# Side-chain substitutions in a minibinder against a Roadblock/LAMTOR2 domain protein

The target is a Roadblock/LAMTOR2 domain-containing protein from Candidatus Nitrosotenuis uzonensis, modelled with this sequence: MLMSVSLERTQEISFLCKNLLSIEKIICASVVNNRGKIIESEFKNNILNLSDTELEMLYMQRALQTSMIKELDCKLGKWSYTITDRDFIVEIIIPFDDGMIFIAAESGIKIHNLIPQIHEIIDASIDIETKESVSC

The starting design is a 92-residue minibinder: MSDREALAERLYAELEREYNRLRRAAAEGRDLSDEERDRRDLDAFDALFDVLDRVDGEDPELAAWARSFARLIIYEFLLRVQRLREERRRRR

In silico complex, binder last:
Amino acid sequence: MLMSVSLERTQEISFLCKNLLSIEKIICASVVNNRGKIIESEFKNNILNLSDTELEMLYMQRALQTSMIKELDCKLGKWSYTITDRDFIVEIIIPFDDGMIFIAAESGIKIHNLIPQIHEIIDASIDIETKESVSC
Amino acid sequence: MSDREALAERLYAELEREYNRLRRAAAEGRDLSDEERDRRDLDAFDALFDVLDRVDGEDPELAAWARSFARLIIYEFLLRVQRLREERRRRR
């Protein structure tokens, strides 16, 4: 039962990533822990043009950013998401477990339409662990 | 010296050694490619987190503190590496 719970969580996260890719314009979805390591990842195609090492360093940098953002949750309220809008892609980062969900989407998308769809899929696909205390 | 200070010094010294090797290699014309350097840095970060996992098994409160400290020094380290890269791009 303990081993199946851990395996179940991994399968839930893989399912989440696959379901996020069902949204038109989403290029990739990755769940990344607070060390910048990929838990599960799904890509539609190789459009990001990043090497494996470049992608790993990107995730490390974003994990550090998320960790620093969360430090003010007790003062400013819980962080909901971060968007980085670029010429070619839009990066969307959402807190998840001890880390984040990293999503890349095609540029030019109407982001305010996309965020609710992403949240709906998260809620339908997985139980988000809430063992993190909101403490300061 | 407290346990926190001792652990912080060890973690910081490890990254400083890597940064100094990088600066020395650049000064001597033995620059690594950006990808080779990133791989080394990622490996060094993994080594730091492995140390913290061992501490977590012995002293979880110390490890929790040290993880927050480690993130800050990794971030500062990456900013210094980024500045070195910017300097190289400007010379071209």

The site is mostly helical. The target's Met57, Met60, Leu64 and Met68 form a hydrophobic strip, bordered by Thr53 and Glu56 and by a loop bearing the basic Arg35 and Lys37. The binder meets this surface with its second and third helices.

All structures and outcomes here are computational predictions, and no binding was measured. Each variant is built on the running best, initially the starting design, and compared with it.

## Arg71Tyr

Arg71Tyr is predicted to weaken binding and is dropped. The binder's Arg71, on helix 3, rests against target Leu64. With tyrosine, the binder cannot be placed reliably, so the new contacts are unknown. A rigid ring may fit less easily here than a long, flexible chain.

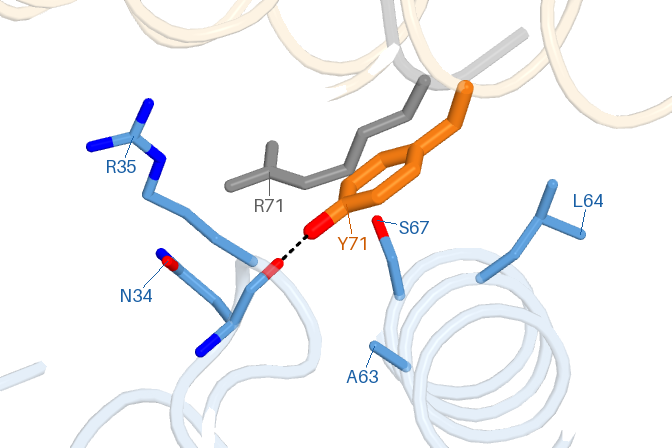
Arg71Tyr beside target Asn34, Arg35 and Leu64, with the old side chain in gray, the new one in orange and target residues in blue. These views use one predicted model apiece and draw its polar contacts as dashes; only those that persist from model to model count as bonds in the text.

## Leu42Lys

Predicted affinity falls sharply with Leu42Lys, so leucine stays. This helix 2 residue lies against target Glu56 and Met57. Lysine could in principle pair with the glutamate, but no dependable complex emerges. Burying a charge beside the methionine probably costs more than such a pair could return.

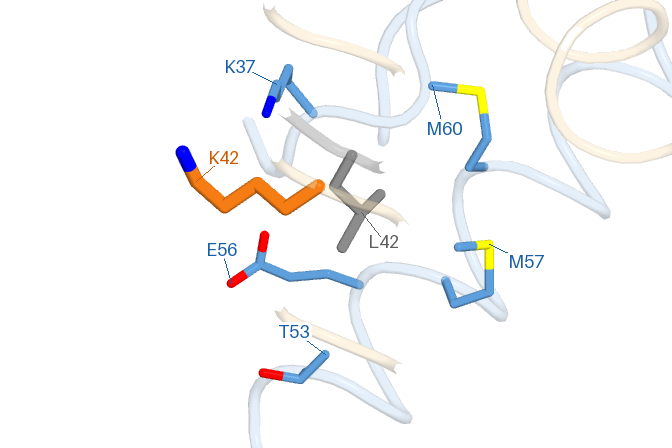
Leu42Lys with target Lys37, Glu56, Met57 and Met60.

## Glu35Phe

Glu35Phe scores below the running best and is discarded. The binder's Glu35, on helix 2, touches target Thr53, while the variant's docking is uncertain. A large hydrophobic ring may be a poor match for this polar edge of the site.

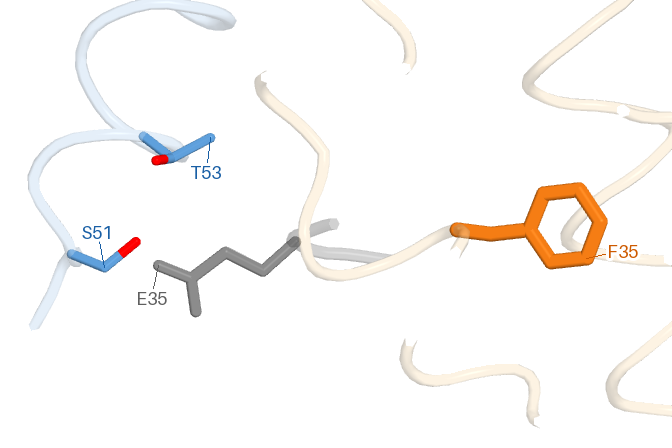
Glu35Phe near target Ser51 and Thr53.

## Asp38Trp

Asp38Trp is predicted to diminish binding, leaving the starting design in place. Asp38 on binder helix 2 contacts target Met57. Aromatic rings often pair well with methionine, but this variant has no well-defined binding mode. Tryptophan may simply be too large.

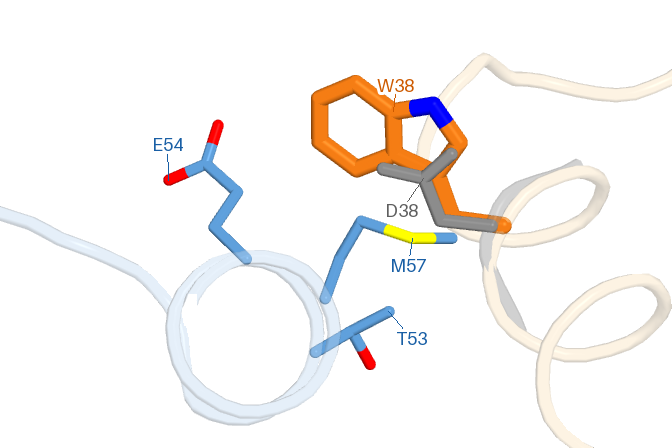
Asp38Trp with target Thr53, Glu54 and Met57.

## Arg30Asp

Arg30Asp scores about level with the running best and is not adopted. Neither side chain at this binder loop position keeps contact with the target. Salt bridges appear elsewhere, from binder Asp46 to target Arg35 and from binder Arg71 to target Glu71, showing that extra ion pairs need not improve a design.

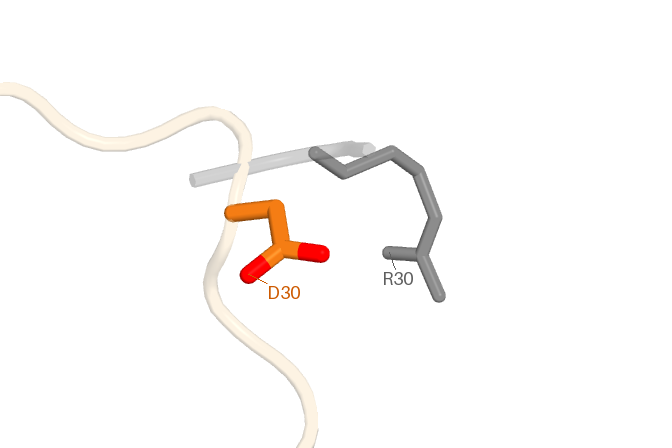
Arg30Asp, with no target residue close enough to draw.

## Arg67Asp

Arg67Asp is predicted to strengthen binding greatly and becomes the running best. Position 67, on binder helix 3, has no persistent target contact before or after, so direct contacts do not explain the gain. Elsewhere, binder Phe49 and Ile74 both come to rest on target Met60. One possibility is that reversing the charge eases the approach to the target's basic loop and lets the hydrophobic surfaces settle together.

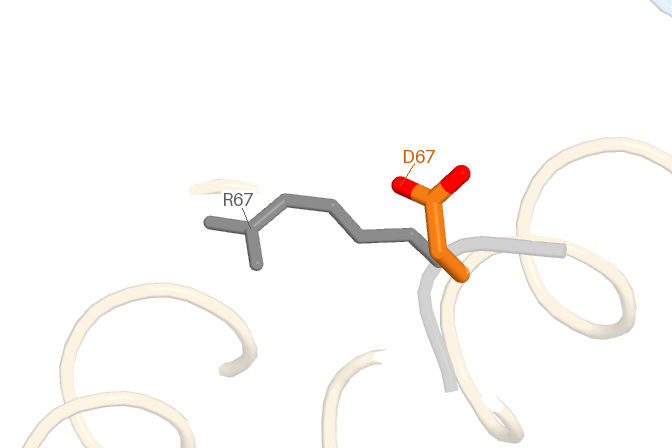
Arg67Asp, with no target residue within drawing range.

## Ile74Leu

Predicted affinity falls with Ile74Leu, and isoleucine is retained. On binder helix 3, Ile74 spans target Met60 and Leu64, whereas leucine reaches only Leu64. The two side chains have the same size but branch at different carbons, which suggests that shape matters for reaching the methionine.

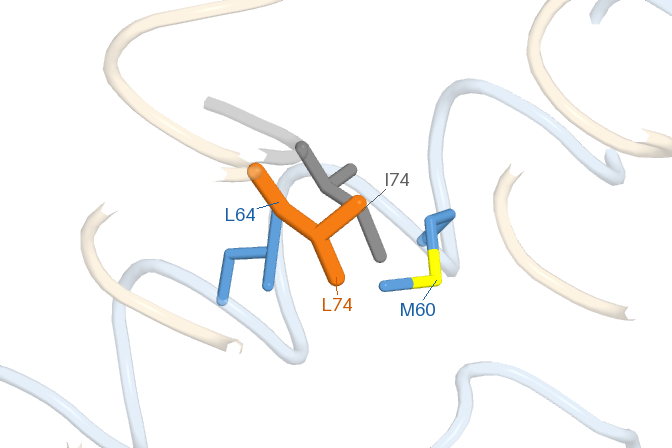
Ile74Leu with target Met60 and Leu64.

## Leu72Arg

Leu72Arg is predicted to boost binding and is carried forward. The leucine, on binder helix 3, makes no lasting target contact, but arginine forms a salt bridge with target Glu71. Its length and positive charge appear to bring an acidic residue beyond the hydrophobic strip within reach.

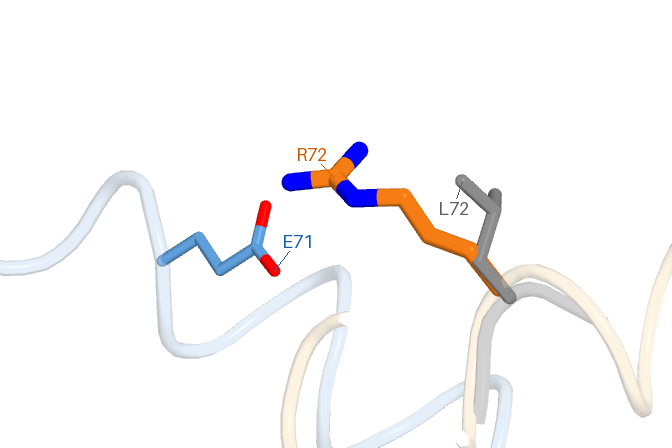
Leu72Arg with target Glu71.

## Asp38Ser, Phe49Gln and Arg72Lys

Together, Asp38Ser, Phe49Gln and Arg72Lys are predicted to be severely damaging, and none is kept. In the running best, binder Asp38 touches target Met57, Phe49 lies against target Arg35 and Met60, and Arg72 pairs with target Glu71. The variant cannot be docked with confidence. Losing the phenyl ring from helix 2 is a plausible cause, but this variant cannot separate the substitutions.

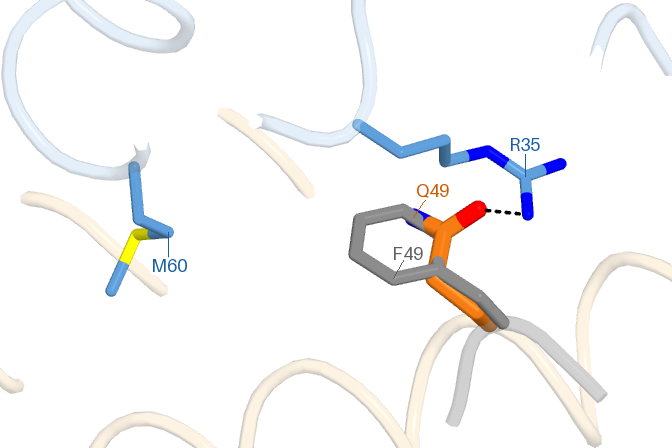
Phe49Gln with target Arg35 and Met60.

## Arg71Leu

Arg71Leu is predicted to weaken binding and is set aside. By this stage, binder Arg71 touches target Asn34 and Leu64 and donates a hydrogen bond to the Asn34 backbone, although it lies near the like-charged target Arg35. Leucine keeps only the Leu64 contact. Binder Asp67 gains a salt bridge to target Arg35, yet the improved charge pairing apparently does not make up for losing Asn34.

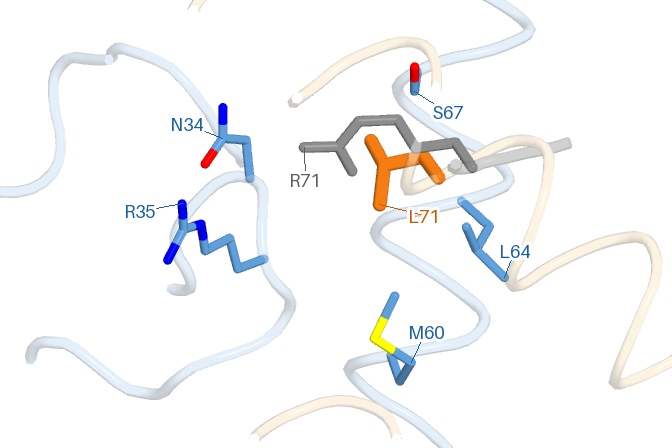
Arg71Leu among target Asn34, Arg35, Met60 and Leu64.

## Phe45Thr, Asp53Lys and Arg71Lys

The combination of Phe45Thr, Asp53Lys and Arg71Lys scores far below the running best and is rejected. It removes a helix 2 ring from target Met60, reverses a helix 2 charge paired with target Arg35, and shortens the side chain that reaches target Asn34. No trustworthy arrangement of the complex results. Repulsion between binder Lys53 and target Arg35 could contribute, as could either other substitution.

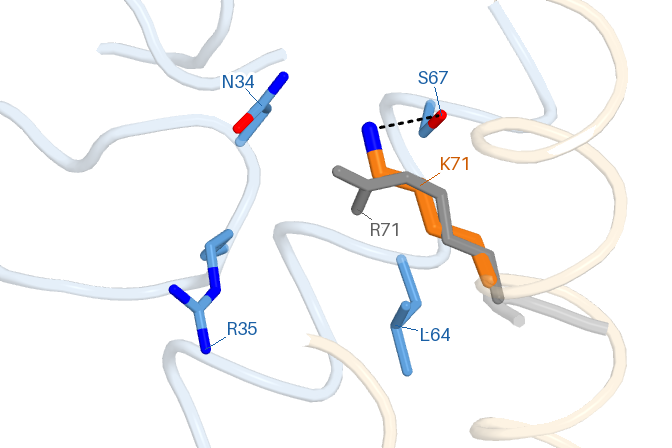
Arg71Lys with target Asn34, Arg35, Leu64 and Ser67.

## Glu35Asp, Asp38Asn and Asp41Ala

Predicted affinity rises with Glu35Asp, Asp38Asn and Asp41Ala, and these helix 2 substitutions all enter the running best. Where binder Glu35 merely touched target Thr53, the shorter Asp35 hydrogen-bonds to target Ser51 and Thr53. Binder Asn38 keeps the contact with target Met57 and adds Thr53, while Ala41, like the aspartate before it, only grazes that methionine.

There are apparent costs: binder Leu78 loses its packing against target Met57, and binder Asp34 now sits near the like-charged target Glu54. The new hydrogen bonds and the reduced negative charge beside an acidic part of the target may outweigh these, though no single substitution can be credited.

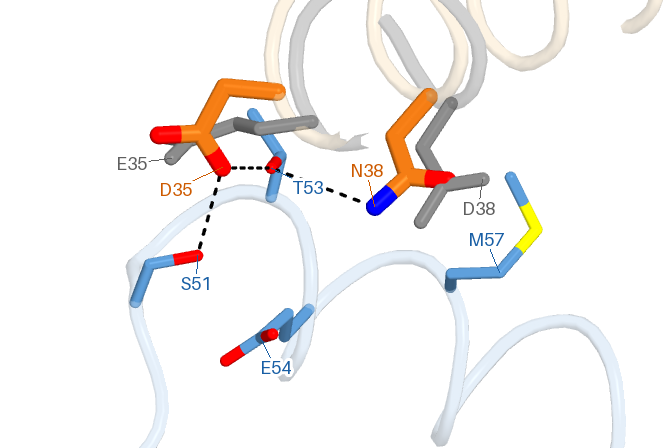
Asp38Asn and Glu35Asp with target Ser51, Thr53, Glu54 and Met57.

## Tyr75Trp

Tyr75Trp is predicted to be tolerated, without a gain, so tyrosine stays. On binder helix 3, tyrosine contacts target Met68, whereas tryptophan contacts target Leu64. Binder Asp56 also picks up target Met1. The ring seems to trade one hydrophobic partner for another of similar value.

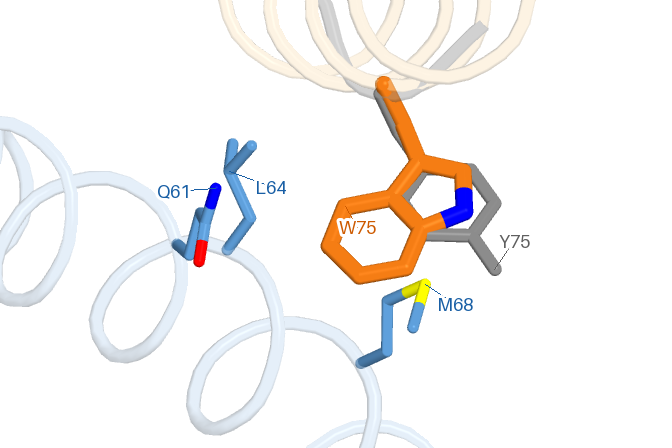
Tyr75Trp beside target Gln61, Leu64 and Met68.

## Arg30Pro

Arg30Pro scores below the running best and is not kept. Neither residue engages the target steadily, so the contacts offer no explanation. Since aspartate was tolerated here, proline's restricted backbone may disturb the binder loop in a way that simply losing arginine does not.

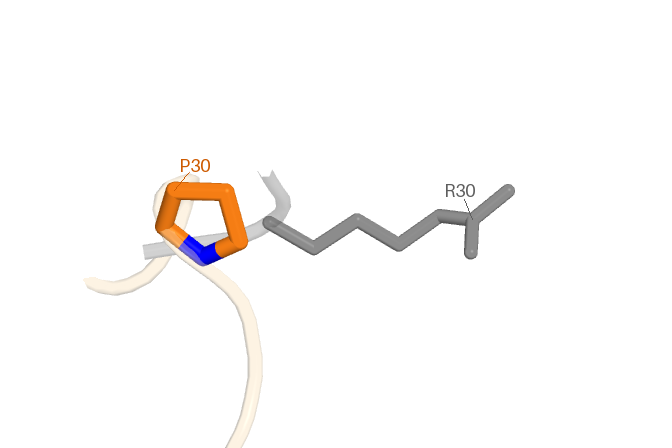
Arg30Pro, with no target residue near enough to show.

## Arg85Gln

Arg85Gln leaves predicted affinity essentially unchanged, and the running best stands. This position, late in binder helix 3, has no stable target partner with either side chain. Binder Tyr75 loses its contact with target Met68 at no evident cost, suggesting that this contact is dispensable.

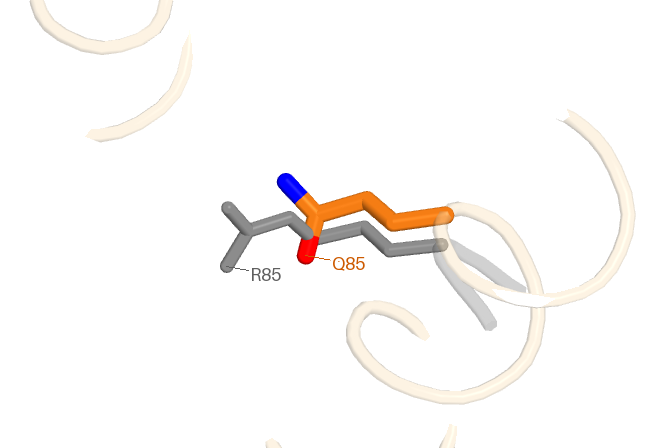
Arg85Gln, with no target residue close enough to appear.

## Ile74Leu, Tyr75Trp and Leu78Phe

Combining Ile74Leu, Tyr75Trp and Leu78Phe on helix 3 is predicted to diminish binding, and the set is dropped. Binder Trp75 spreads over target Leu64, Gln65 and Met68. Phe78 presses on target Met57, Met60 and Leu64, where leucine only brushed the surface. Binder Leu74, however, again misses target Met60.

Contacts on helix 2 also shift: among other changes, binder Asp35 loses its hydrogen bond to target Ser51, and binder Phe45 leaves target Met57 as Ala41 meets it. The added bulk may unseat the binder, although Ile74Leu was unfavorable alone and could account for the decline.

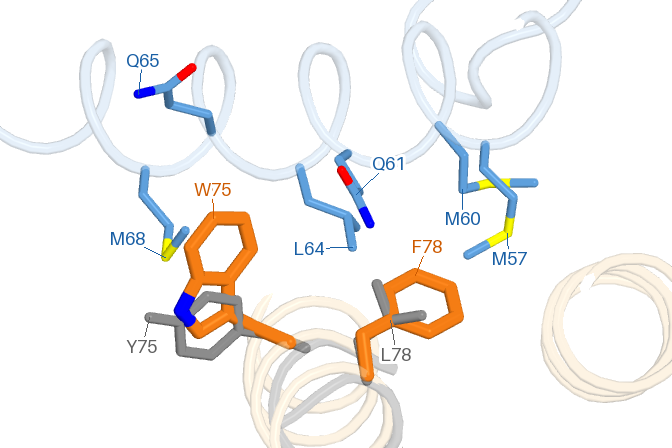
Tyr75Trp and Leu78Phe with target Met57, Met60, Leu64, Gln65 and Met68.

## Phe49Gln

Predicted affinity falls steeply with Phe49Gln, so phenylalanine remains. Its ring lies against target Arg35 and Met60. Glutamine still touches the arginine and even hydrogen-bonds to it, but gives up the methionine. Along helix 2, binder Asp35 also loses target Ser51, and Phe45 exchanges target Met57 for Arg35. An exposed hydrogen bond seems a poor replacement for hydrophobic packing, and this substitution could be enough to explain the earlier combination containing it.

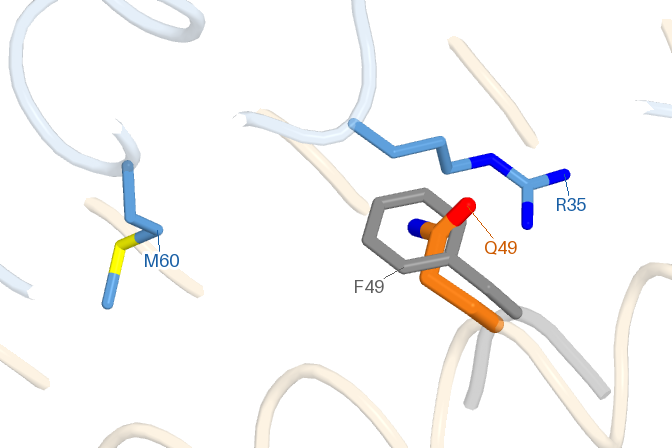
Phe49Gln beside target Arg35 and Met60.

## Asp35Gln, Leu42Asn and Phe49Tyr

Asp35Gln, Leu42Asn and Phe49Tyr together are predicted to weaken binding greatly and are discarded. Binder Gln35 loses the hydrogen bonds to target Ser51 and Thr53. Asn42 hydrogen-bonds to target Glu56 but leaves Met57, and Tyr49 keeps target Arg35 but leaves Met60. Binder Arg39 also loses its salt bridge to target Glu56, while Arg72 regains its pairing with target Glu71. The individual effects are unresolved, but the pattern again suggests that polar groups serve the target's methionines poorly.

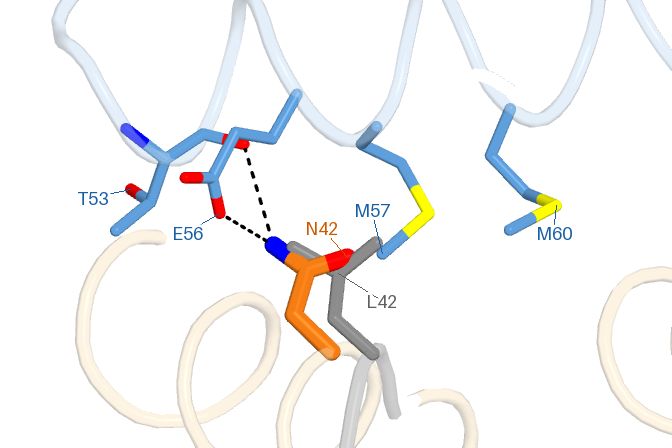
Leu42Asn with target Thr53, Glu56, Met57 and Met60.

## The resulting design and the target's preferences

The overall best design carries Glu35Asp, Asp38Asn, Asp41Ala, Arg67Asp and Leu72Arg. It scores far above the start, and its interface is predicted with confidence.

Its sequence is: MSDREALAERLYAELEREYNRLRRAAAEGRDLSDDERNRRALDAFDALFDVLDRVDGEDPELAAWADSFARRIIYEFLLRVQRLREERRRRR

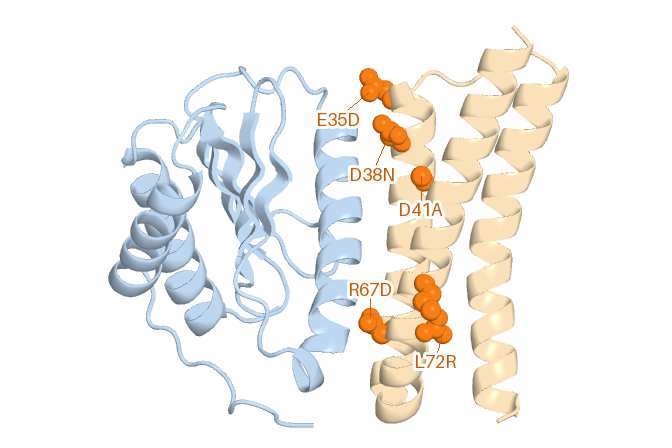
The whole final complex, with the target in pale blue, the binder in pale orange and side chains that differ from the start as orange spheres.

The predictions favor a well-fitted hydrophobic center, with binder Leu42, Phe45, Phe49 and Ile74 covering target Met57, Met60 and Leu64. Single substitutions support leucine at 42, phenylalanine at 49 and isoleucine at 74, while position 75 accepts either tyrosine or tryptophan.

Around this center they favor complementary polar groups. Binder Asp46 and Asp53 pair with target Lys37 and Arg35, binder Arg39 pairs with target Glu56, and binder Arg71 hydrogen-bonds to target Asn34. Binder Asp35, Asn38 and Ala41 are favored as a set near target Ser51, Thr53 and Met57. On the binder's periphery, aspartate is strongly preferred to arginine at 67 despite having no steady contact in the final complex. Arginine is preferred to leucine at 72, although its salt bridge comes and goes.

The predictions argue against charged or polar replacements in the hydrophobic center, large rings at binder positions 35 and 38, replacing Arg71, and proline at loop position 30. They also disfavor added bulk or hydrogen bonds that come at the expense of existing packing on the target's Met57 and Met60.